The surface that the nanobody covered on FeoA, an iron transport protein from Pseudomonadota, consisted of largely nonpolar strands bordered by acidic loops.

Target sequence: MDMSRTVVPALDLVSLPRRQRATVAAIDWTRLAVPEARRLRELGFDEGVAVEVLHRASLGSGPIACRIGRMTVALRRAVAGAVHVAPATAE

Starting nanobody: QVQLQESGGGLVQPGGSLRLSCAASGSISSSDTVGWYRQAPGKQREPVAISSSGGRTKYAEPVKGRFTISRDNAQNKVYLQMNSLKPEDTAVYYCWLFNRADKTLSWGQGTQVTVSS

This is the structural model for those sequences.
Amino acid sequence: MDMSRTVVPALDLVSLPRRQRATVAAIDWTRLAVPEARRLRELGFDEGVAVEVLHRASLGSGPIACRIGRMTVALRRAVAGAVHVAPATAE
Amino acid sequence: QVQLQESGGGLVQPGGSLRLSCAASGSISSSDTVGWYRQAPGKQREPVAISSSGGRTKYAEPVKGRFTISRDNAQNKVYLQMNSLKPEDTAVYYCWLFNRADKTLSWGQGTQVTVSS
Repeated sequence: MDMSRTVVPALDLVSLPRRQRATVAAIDWTRLAVPEARRLRELGFDEGVAVEVLHRASLGSGPIACRIGRMTVALRRAVAGAVHVAPATAE
Repeated sequence: QVQLQESGGGLVQPGGSLRLSCAASGSISSSDTVGWYRQAPGKQREPVAISSSGGRTKYAEPVKGRFTISRDNAQNKVYLQMNSLKPEDTAVYYCWLFNRADKTLSWGQGTQVTVSS
């Protein structure tokens, strides 16, 4: 409940709980191939943008459906893992 | 590992101003992302403002034009200037910092802002 003064490893979109709102804190562009990075930019991913995970398969290998702005997009987990977030809850 | 401490909250009349400060226990790099969230009673914590790497800023729609985020990396501080305050701005305000070097997220304790006649 109270996360008033904490330092934790930052969550990424792979680890962000479903339906938890968050803000993109950083994108690790060095983990992404050029086409992947271009696609993220074209989809509007940037620091300060609102995101939310909508769905992920029960198995840990499937893509992640997330909302960015008003769009719903599917990301491969490797790509989603490059997106670090500040969640709306202290989690 | 950077710990954060907010200050500057208080009781203020509608239309008034407050400046919140967030002191970091360690260095803030220009590559770090810093921001403010707020949580009103009975509501979820929501974003207010962000200062991204490279100095770009973004604001939530309810505060755009009234609030300004800034930072002084030399003094390890982040600020939120809040002007034209409204009762709906009443909340606990939390600063946060994403440390790019170690990929950690720091949260402050929060400071209460109350806007009331």

All structures and effects described here came from a predictive model, not from measurement, and real binding may differ. Numbering is sequential along each chain, without an antibody scheme. Substitutions are always in the binder, and the residues they contacted belong to the target.

## Positions 33 and 98

The first mutant combined Thr33 to Tyr (CDR1) with Phe98 to Tyr (CDR3). Thr33 had hydrogen-bonded to target Glu47 and the Ala25 backbone, while Phe98 lay against Ala10, Ala25, Ala26 and His84. Predicted affinity was far lower than for the starting design. No reliable pose emerged; a ring may have been too bulky for the threonine's site.

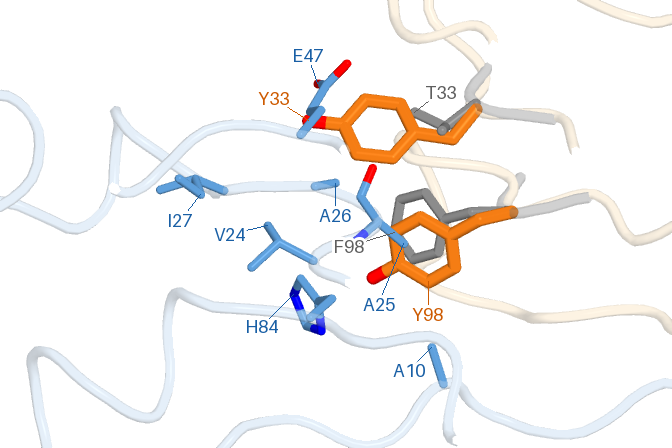
Thr33 to Tyr and Phe98 to Tyr overlaid on the earlier pose near Ala25, Glu47 and His84, with old side chains gray, new ones orange and target residues blue. In every panel, a dashed line is a polar contact in that particular model; the description keeps to bonds found in a majority of the models.

## Positions 56 and 100

Arg56 to Ile (CDR2) and Arg100 to Lys (CDR3) replaced residues that formed salt bridges with target Asp46 and Glu47, respectively. Modelled engagement waned sharply. The complex could not be placed with confidence, perhaps because isoleucine cannot pair with a carboxylate.

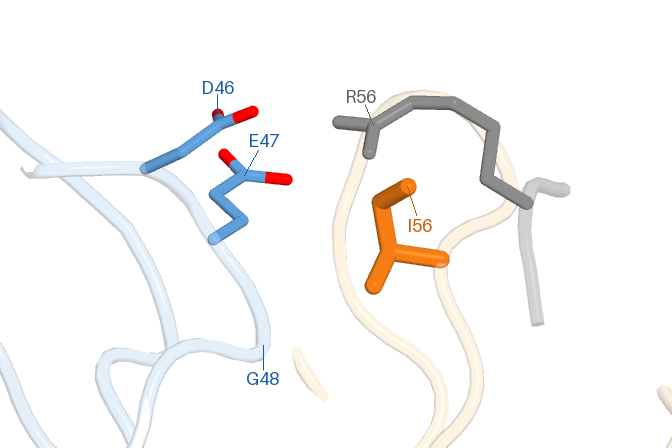
Arg56 to Ile beside target Asp46, Glu47 and Gly48.

## Positions 53 and 58

Ser53 to Lys and Lys58 to Gly altered CDR2, where the serine hydrogen-bonded to target Glu47 and the lysine bound Asp46 and the Glu47 backbone. The predicted consequence was greatly weakened binding. The pose was uncertain, and a lysine at 53 presumably could not replace the one removed.

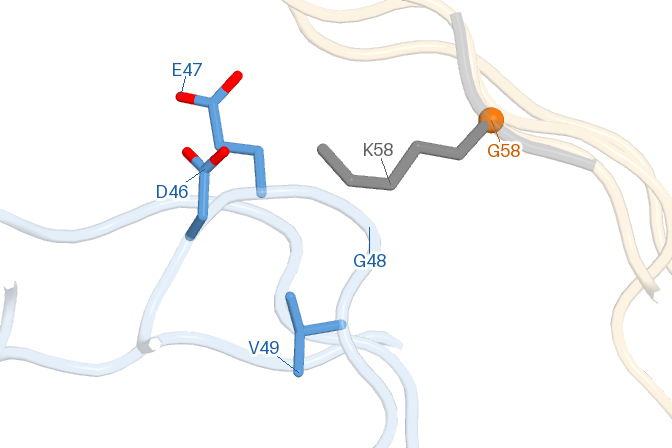
Lys58 to Gly overlaid on the earlier pose, near target Asp46 to Val49.

## Positions 33 and 105

Thr33 to Gly was paired with Leu105 to Phe. Thr33 rested on target Ala25; Leu105, in CDR3, shared a backbone hydrogen bond with Val8 and packed against Ala10 and Ala86. Much predicted affinity was lost. No dependable pose remained, and either a cavity at 33 or crowding at 105 could have been responsible.

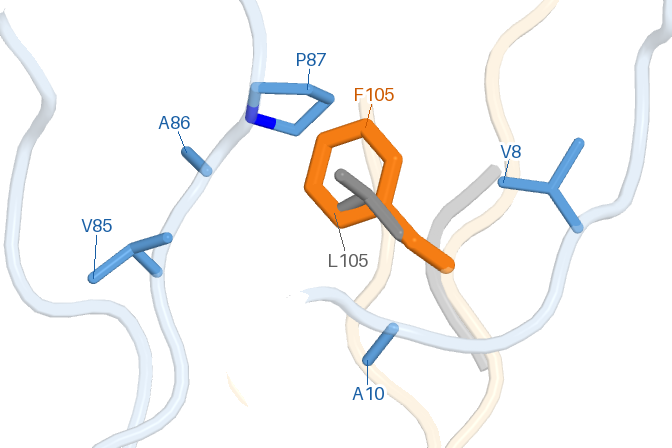
Leu105 to Phe among target Val8, Ala10 and Ala86.

## Positions 33 and 104

Thr33 to Trp and Thr104 to Glu changed residues lying against target Ala25 and Val8, respectively. Binding dropped steeply in the model. The arrangement was unresolved, possibly reflecting excess bulk at 33 or a charge beside nonpolar valine.

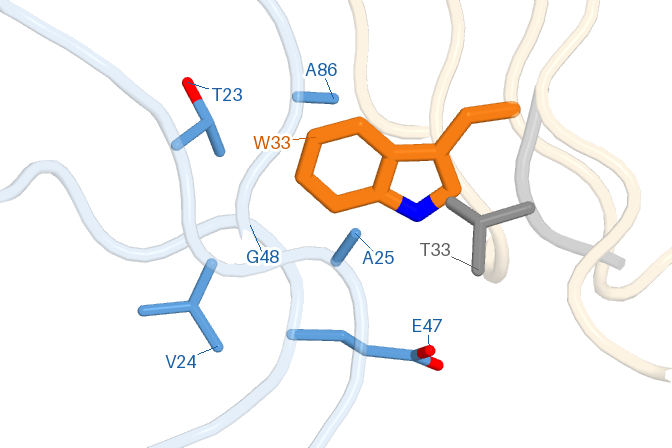
Thr33 to Trp near target Ala25, Glu47 and Ala86.

## Positions 52 and 100

Ser52 to Gly and Arg100 to Lys both concerned target Glu47, which the serine leaned on and the arginine held in a salt bridge. Predicted affinity was higher, and this mutant became the current lead. Gly52 only grazed Glu47, Lys100 found no stable partner, and binder Thr33 lost its hydrogen bond to Glu47. These losses did not explain the gain, although Lys100's presence here pointed to Ile56 as the likelier cause of the second mutant's decline.

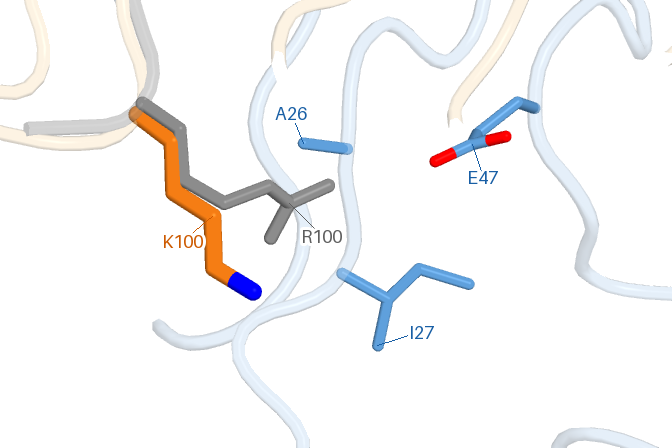
Arg100 to Lys near target Ala26, Ile27 and Glu47.

## Positions 96 and 98

Trp96 to Arg and Phe98 to Ile removed two CDR3 rings that covered target Ala25, Ala86 and His84, among other residues. Computed engagement waned severely relative to the current lead. No credible pose was found, suggesting that this alanine-rich patch needed broad, nonpolar cover.

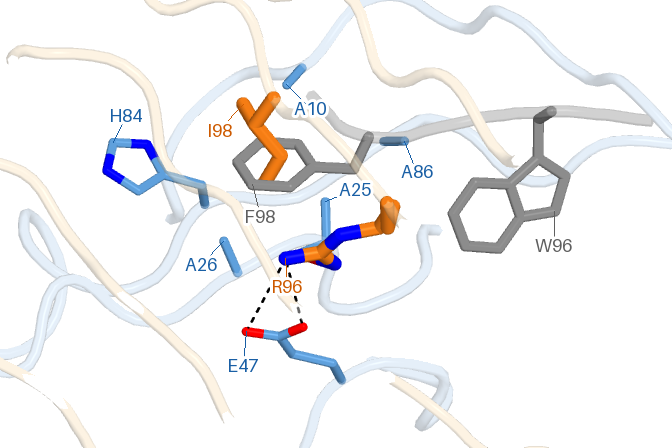
Trp96 to Arg and Phe98 to Ile over target Ala25, His84 and Ala86.

## Positions 52 and 106

Gly52 to Pro and Ser106 to Phe affected residues that only brushed the target, at Glu47 and at Thr6 and Val7, respectively. The expected consequence was much weaker binding. The pose was indeterminate. Such light contacts offered little explanation, though proline may have strained CDR2.

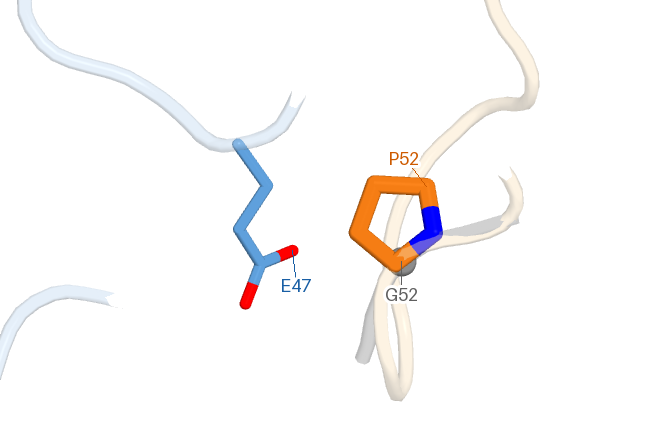
Gly52 to Pro overlaid on the earlier pose, beside target Glu47.

## Positions 50 and 98

Ile50 to Thr accompanied Phe98 to Tyr. Ile50 had touched target Glu47 and Gly48, and Phe98 the patch around His84. Affinity was gained in the prediction, and this mutant became the current lead, retaining Gly52 and Lys100.

Tyr98 kept the ring's packing and added a hydrogen bond to His84, while Thr50 touched only Gly48. Binder Lys58 gained packing against Asp46 and Val49, and Trp96 against Thr23. The new bond plausibly helped, but neither substitution was tested alone. Tyr33 now seemed the likelier liability in the first mutant.

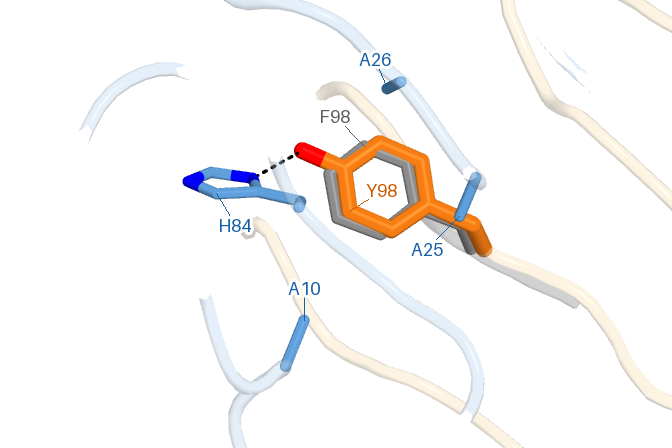
Phe98 to Tyr against target Ala10, Ala25, Ala26 and His84.

## Positions 53 and 98

Ser53 to Asp and Tyr98 to Asp replaced hydrogen-bond partners of target Glu47 and His84, respectively. Modelled binding fell far below that of the current lead. No trustworthy pose formed; Asp53 probably repelled Glu47, and Asp98 offered no ring to cover the alanines.

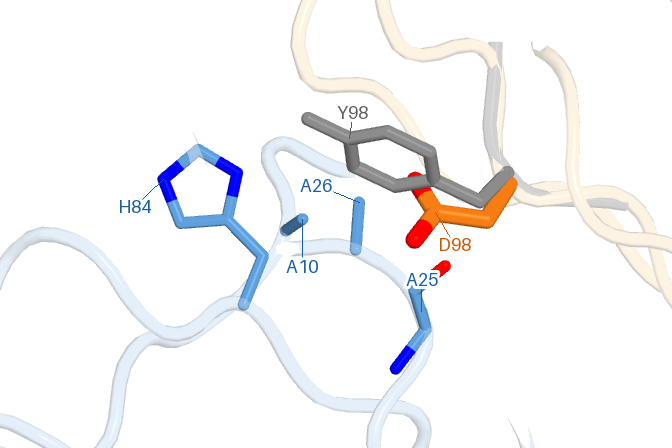
Tyr98 to Asp overlaid on the earlier pose, near target Ala25 and His84.

## Positions 52 and 98

Gly52 to Leu was combined with Tyr98 to Phe. The glycine had scarcely reached target Glu47, whereas the tyrosine was bonded to His84. Predicted affinity was much lower. Leu52 packed against Glu47, and Phe98 kept its packing without the hydrogen bond. Binder Lys58 lost packing on Asp46 and Val49, as did Lys103 on His84. Since earlier leads had tolerated Phe98, leucine beside the acidic loop may have added to the cost.

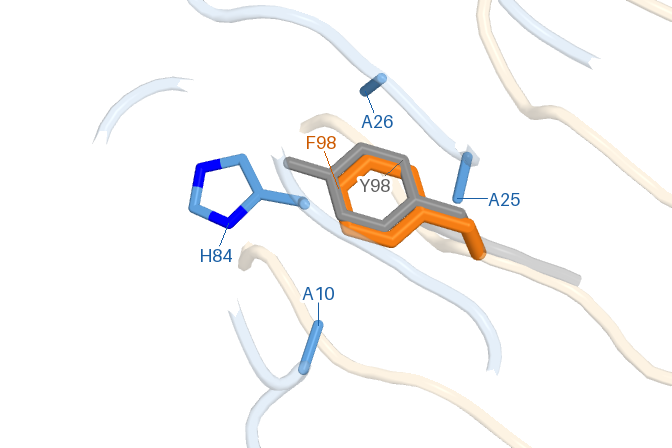
Tyr98 to Phe against target Ala10, Ala25, Ala26 and His84.

## Positions 33 and 52

Thr33 to Met and Gly52 to His enlarged residues that had bonded to the target's Ala25 backbone and skimmed Glu47, respectively. Engagement waned greatly in the model. The binder adopted a different pose, with Met33 against Ala25, Glu47 and Ala86 but lacking the hydrogen bond, and His52 making only glancing contacts. The original fit probably had too little room for this pair.

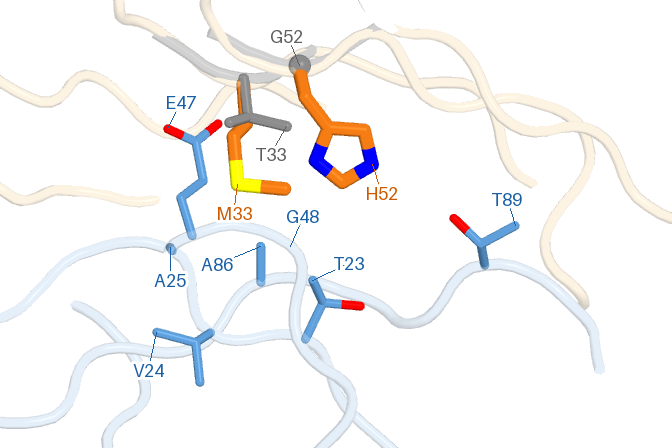
Thr33 to Met and Gly52 to His near target Ala25, Glu47 and Ala86, with the old binder overlaid on the new pose.

## Positions 98 and 106

Tyr98 to Ser and Ser106 to Val changed the ring on target His84 and a marginal contact with Thr6 and Val7. Binding was predicted to weaken drastically. The binder had no well-defined placement, and serine, despite its hydroxyl, was probably too short to substitute for tyrosine.

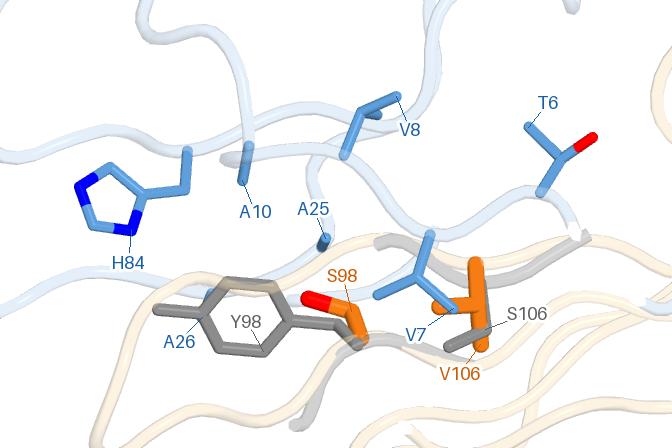
Tyr98 to Ser and Ser106 to Val overlaid on the earlier pose, near target Thr6, Val7, Ala25 and His84.

## Positions 56 and 105

Arg56 to Lys and Leu105 to Val conservatively replaced the partner of target Asp46 and the leucine covering Ala10 and Ala86. A large share of computed affinity was lost. The pose shifted, although Lys56 kept the salt bridge and Val105 the backbone bond to Val8. Valine no longer reached Ala86, suggesting that side-chain length mattered.

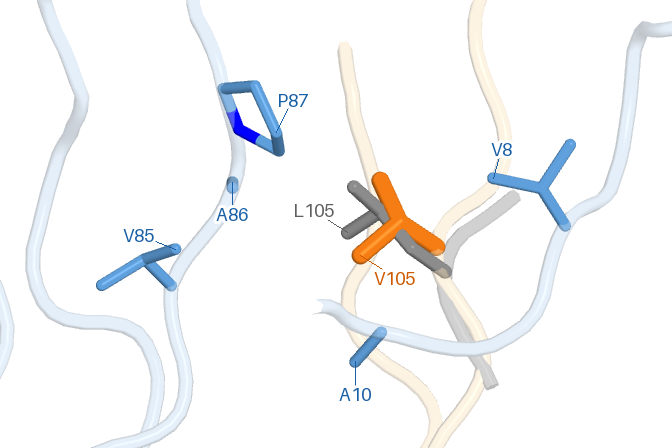
Leu105 to Val among target Val8, Ala10 and Ala86.

## Positions 56 and 58

Arg56 to Phe and Lys58 to Arg altered two residues that formed salt bridges with target Asp46. Binding dropped heavily, according to the model. In a shifted pose, Phe56 had no lasting contact, Arg58 lay against His84, and binder Lys103 lost its salt bridge to Asp28. Losing both links to Asp46 may have unmoored CDR2.

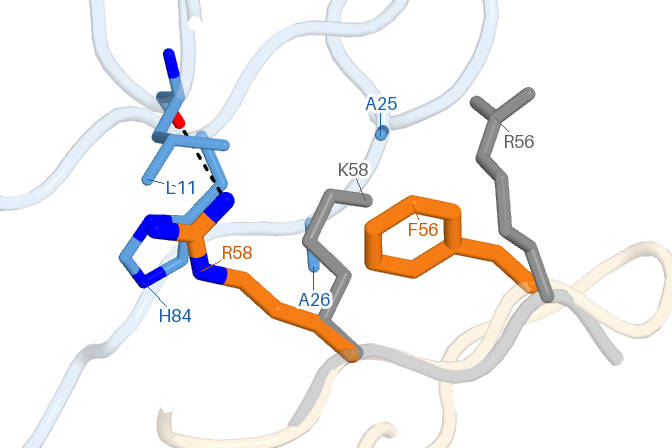
Arg56 to Phe and Lys58 to Arg, with target Leu11, Ala25, Ala26 and His84 drawn and the old binder overlaid on the new pose.

## Positions 104 and 105

Thr104 to Pro and Leu105 to Ser changed the segment running along target Val7 and Val8 and covering Ala10 and Ala86. Predicted affinity was far lower. No convincing pose resulted; proline may have distorted the backbone pairing, while serine gave up nonpolar bulk.

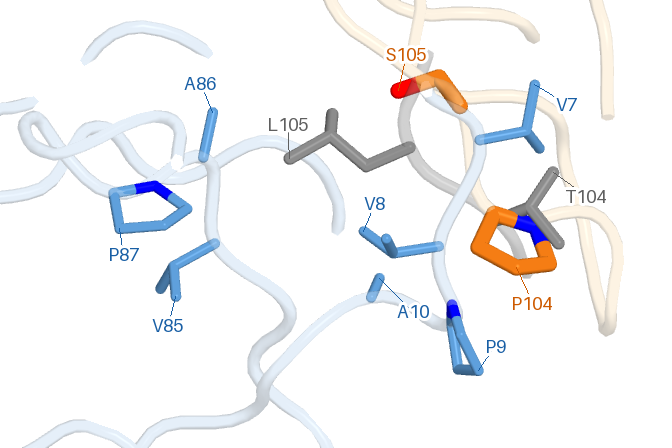
Thr104 to Pro and Leu105 to Ser overlaid on the earlier pose, near target Val7, Val8, Ala10 and Ala86.

## The resulting design

The best design carried Ile50 to Thr, Ser52 to Gly, Phe98 to Tyr and Arg100 to Lys. Its interface was modelled with confidence, and its predicted binding exceeded that of the starting nanobody.

Final sequence: QVQLQESGGGLVQPGGSLRLSCAASGSISSSDTVGWYRQAPGKQREPVATSGSGGRTKYAEPVKGRFTISRDNAQNKVYLQMNSLKPEDTAVYYCWLYNKADKTLSWGQGTQVTVSS

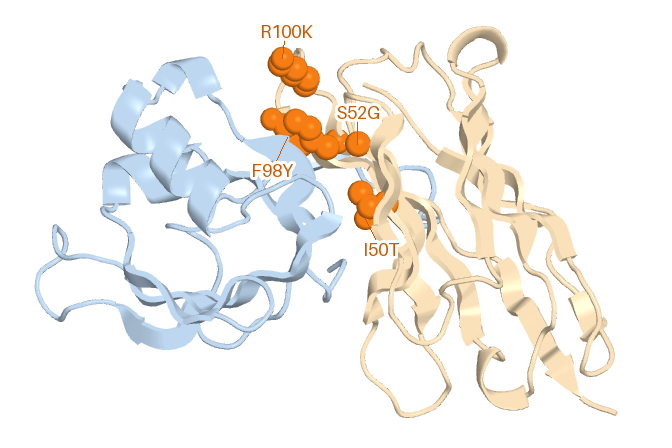
The final complex, with the target pale blue, the binder pale orange and substituted side chains as orange spheres.

The predictions favored aromatic cover from binder Trp96 and Tyr98 over the target's alanine-rich strands, with the tyrosine bonded to His84 and Leu105 spanning Ala10 and Ala86. Binder Lys103, Leu105 and Trp107 paired through their backbones with target Ala10, Val8 and Thr6, while framework Tyr37 bonded to Thr23 and Ala86. At the acidic rim, the favored arrangement set binder Arg56 and Lys58 against Asp46, Lys103 against Asp28 and Ser53 against Glu47; a salt bridge from position 100 appeared dispensable.

Compact residues suited binder positions 33 (threonine), 50 (threonine) and 52 (glycine). Because substitutions came in pairs, individual preferences remained inferences, but the predictions argued against bulk at 33 or 52, losing the rings at 96 and 98, resizing Leu105, and placing acidic or nonpolar side chains where positive charges and hydroxyls met the target's acidic loop.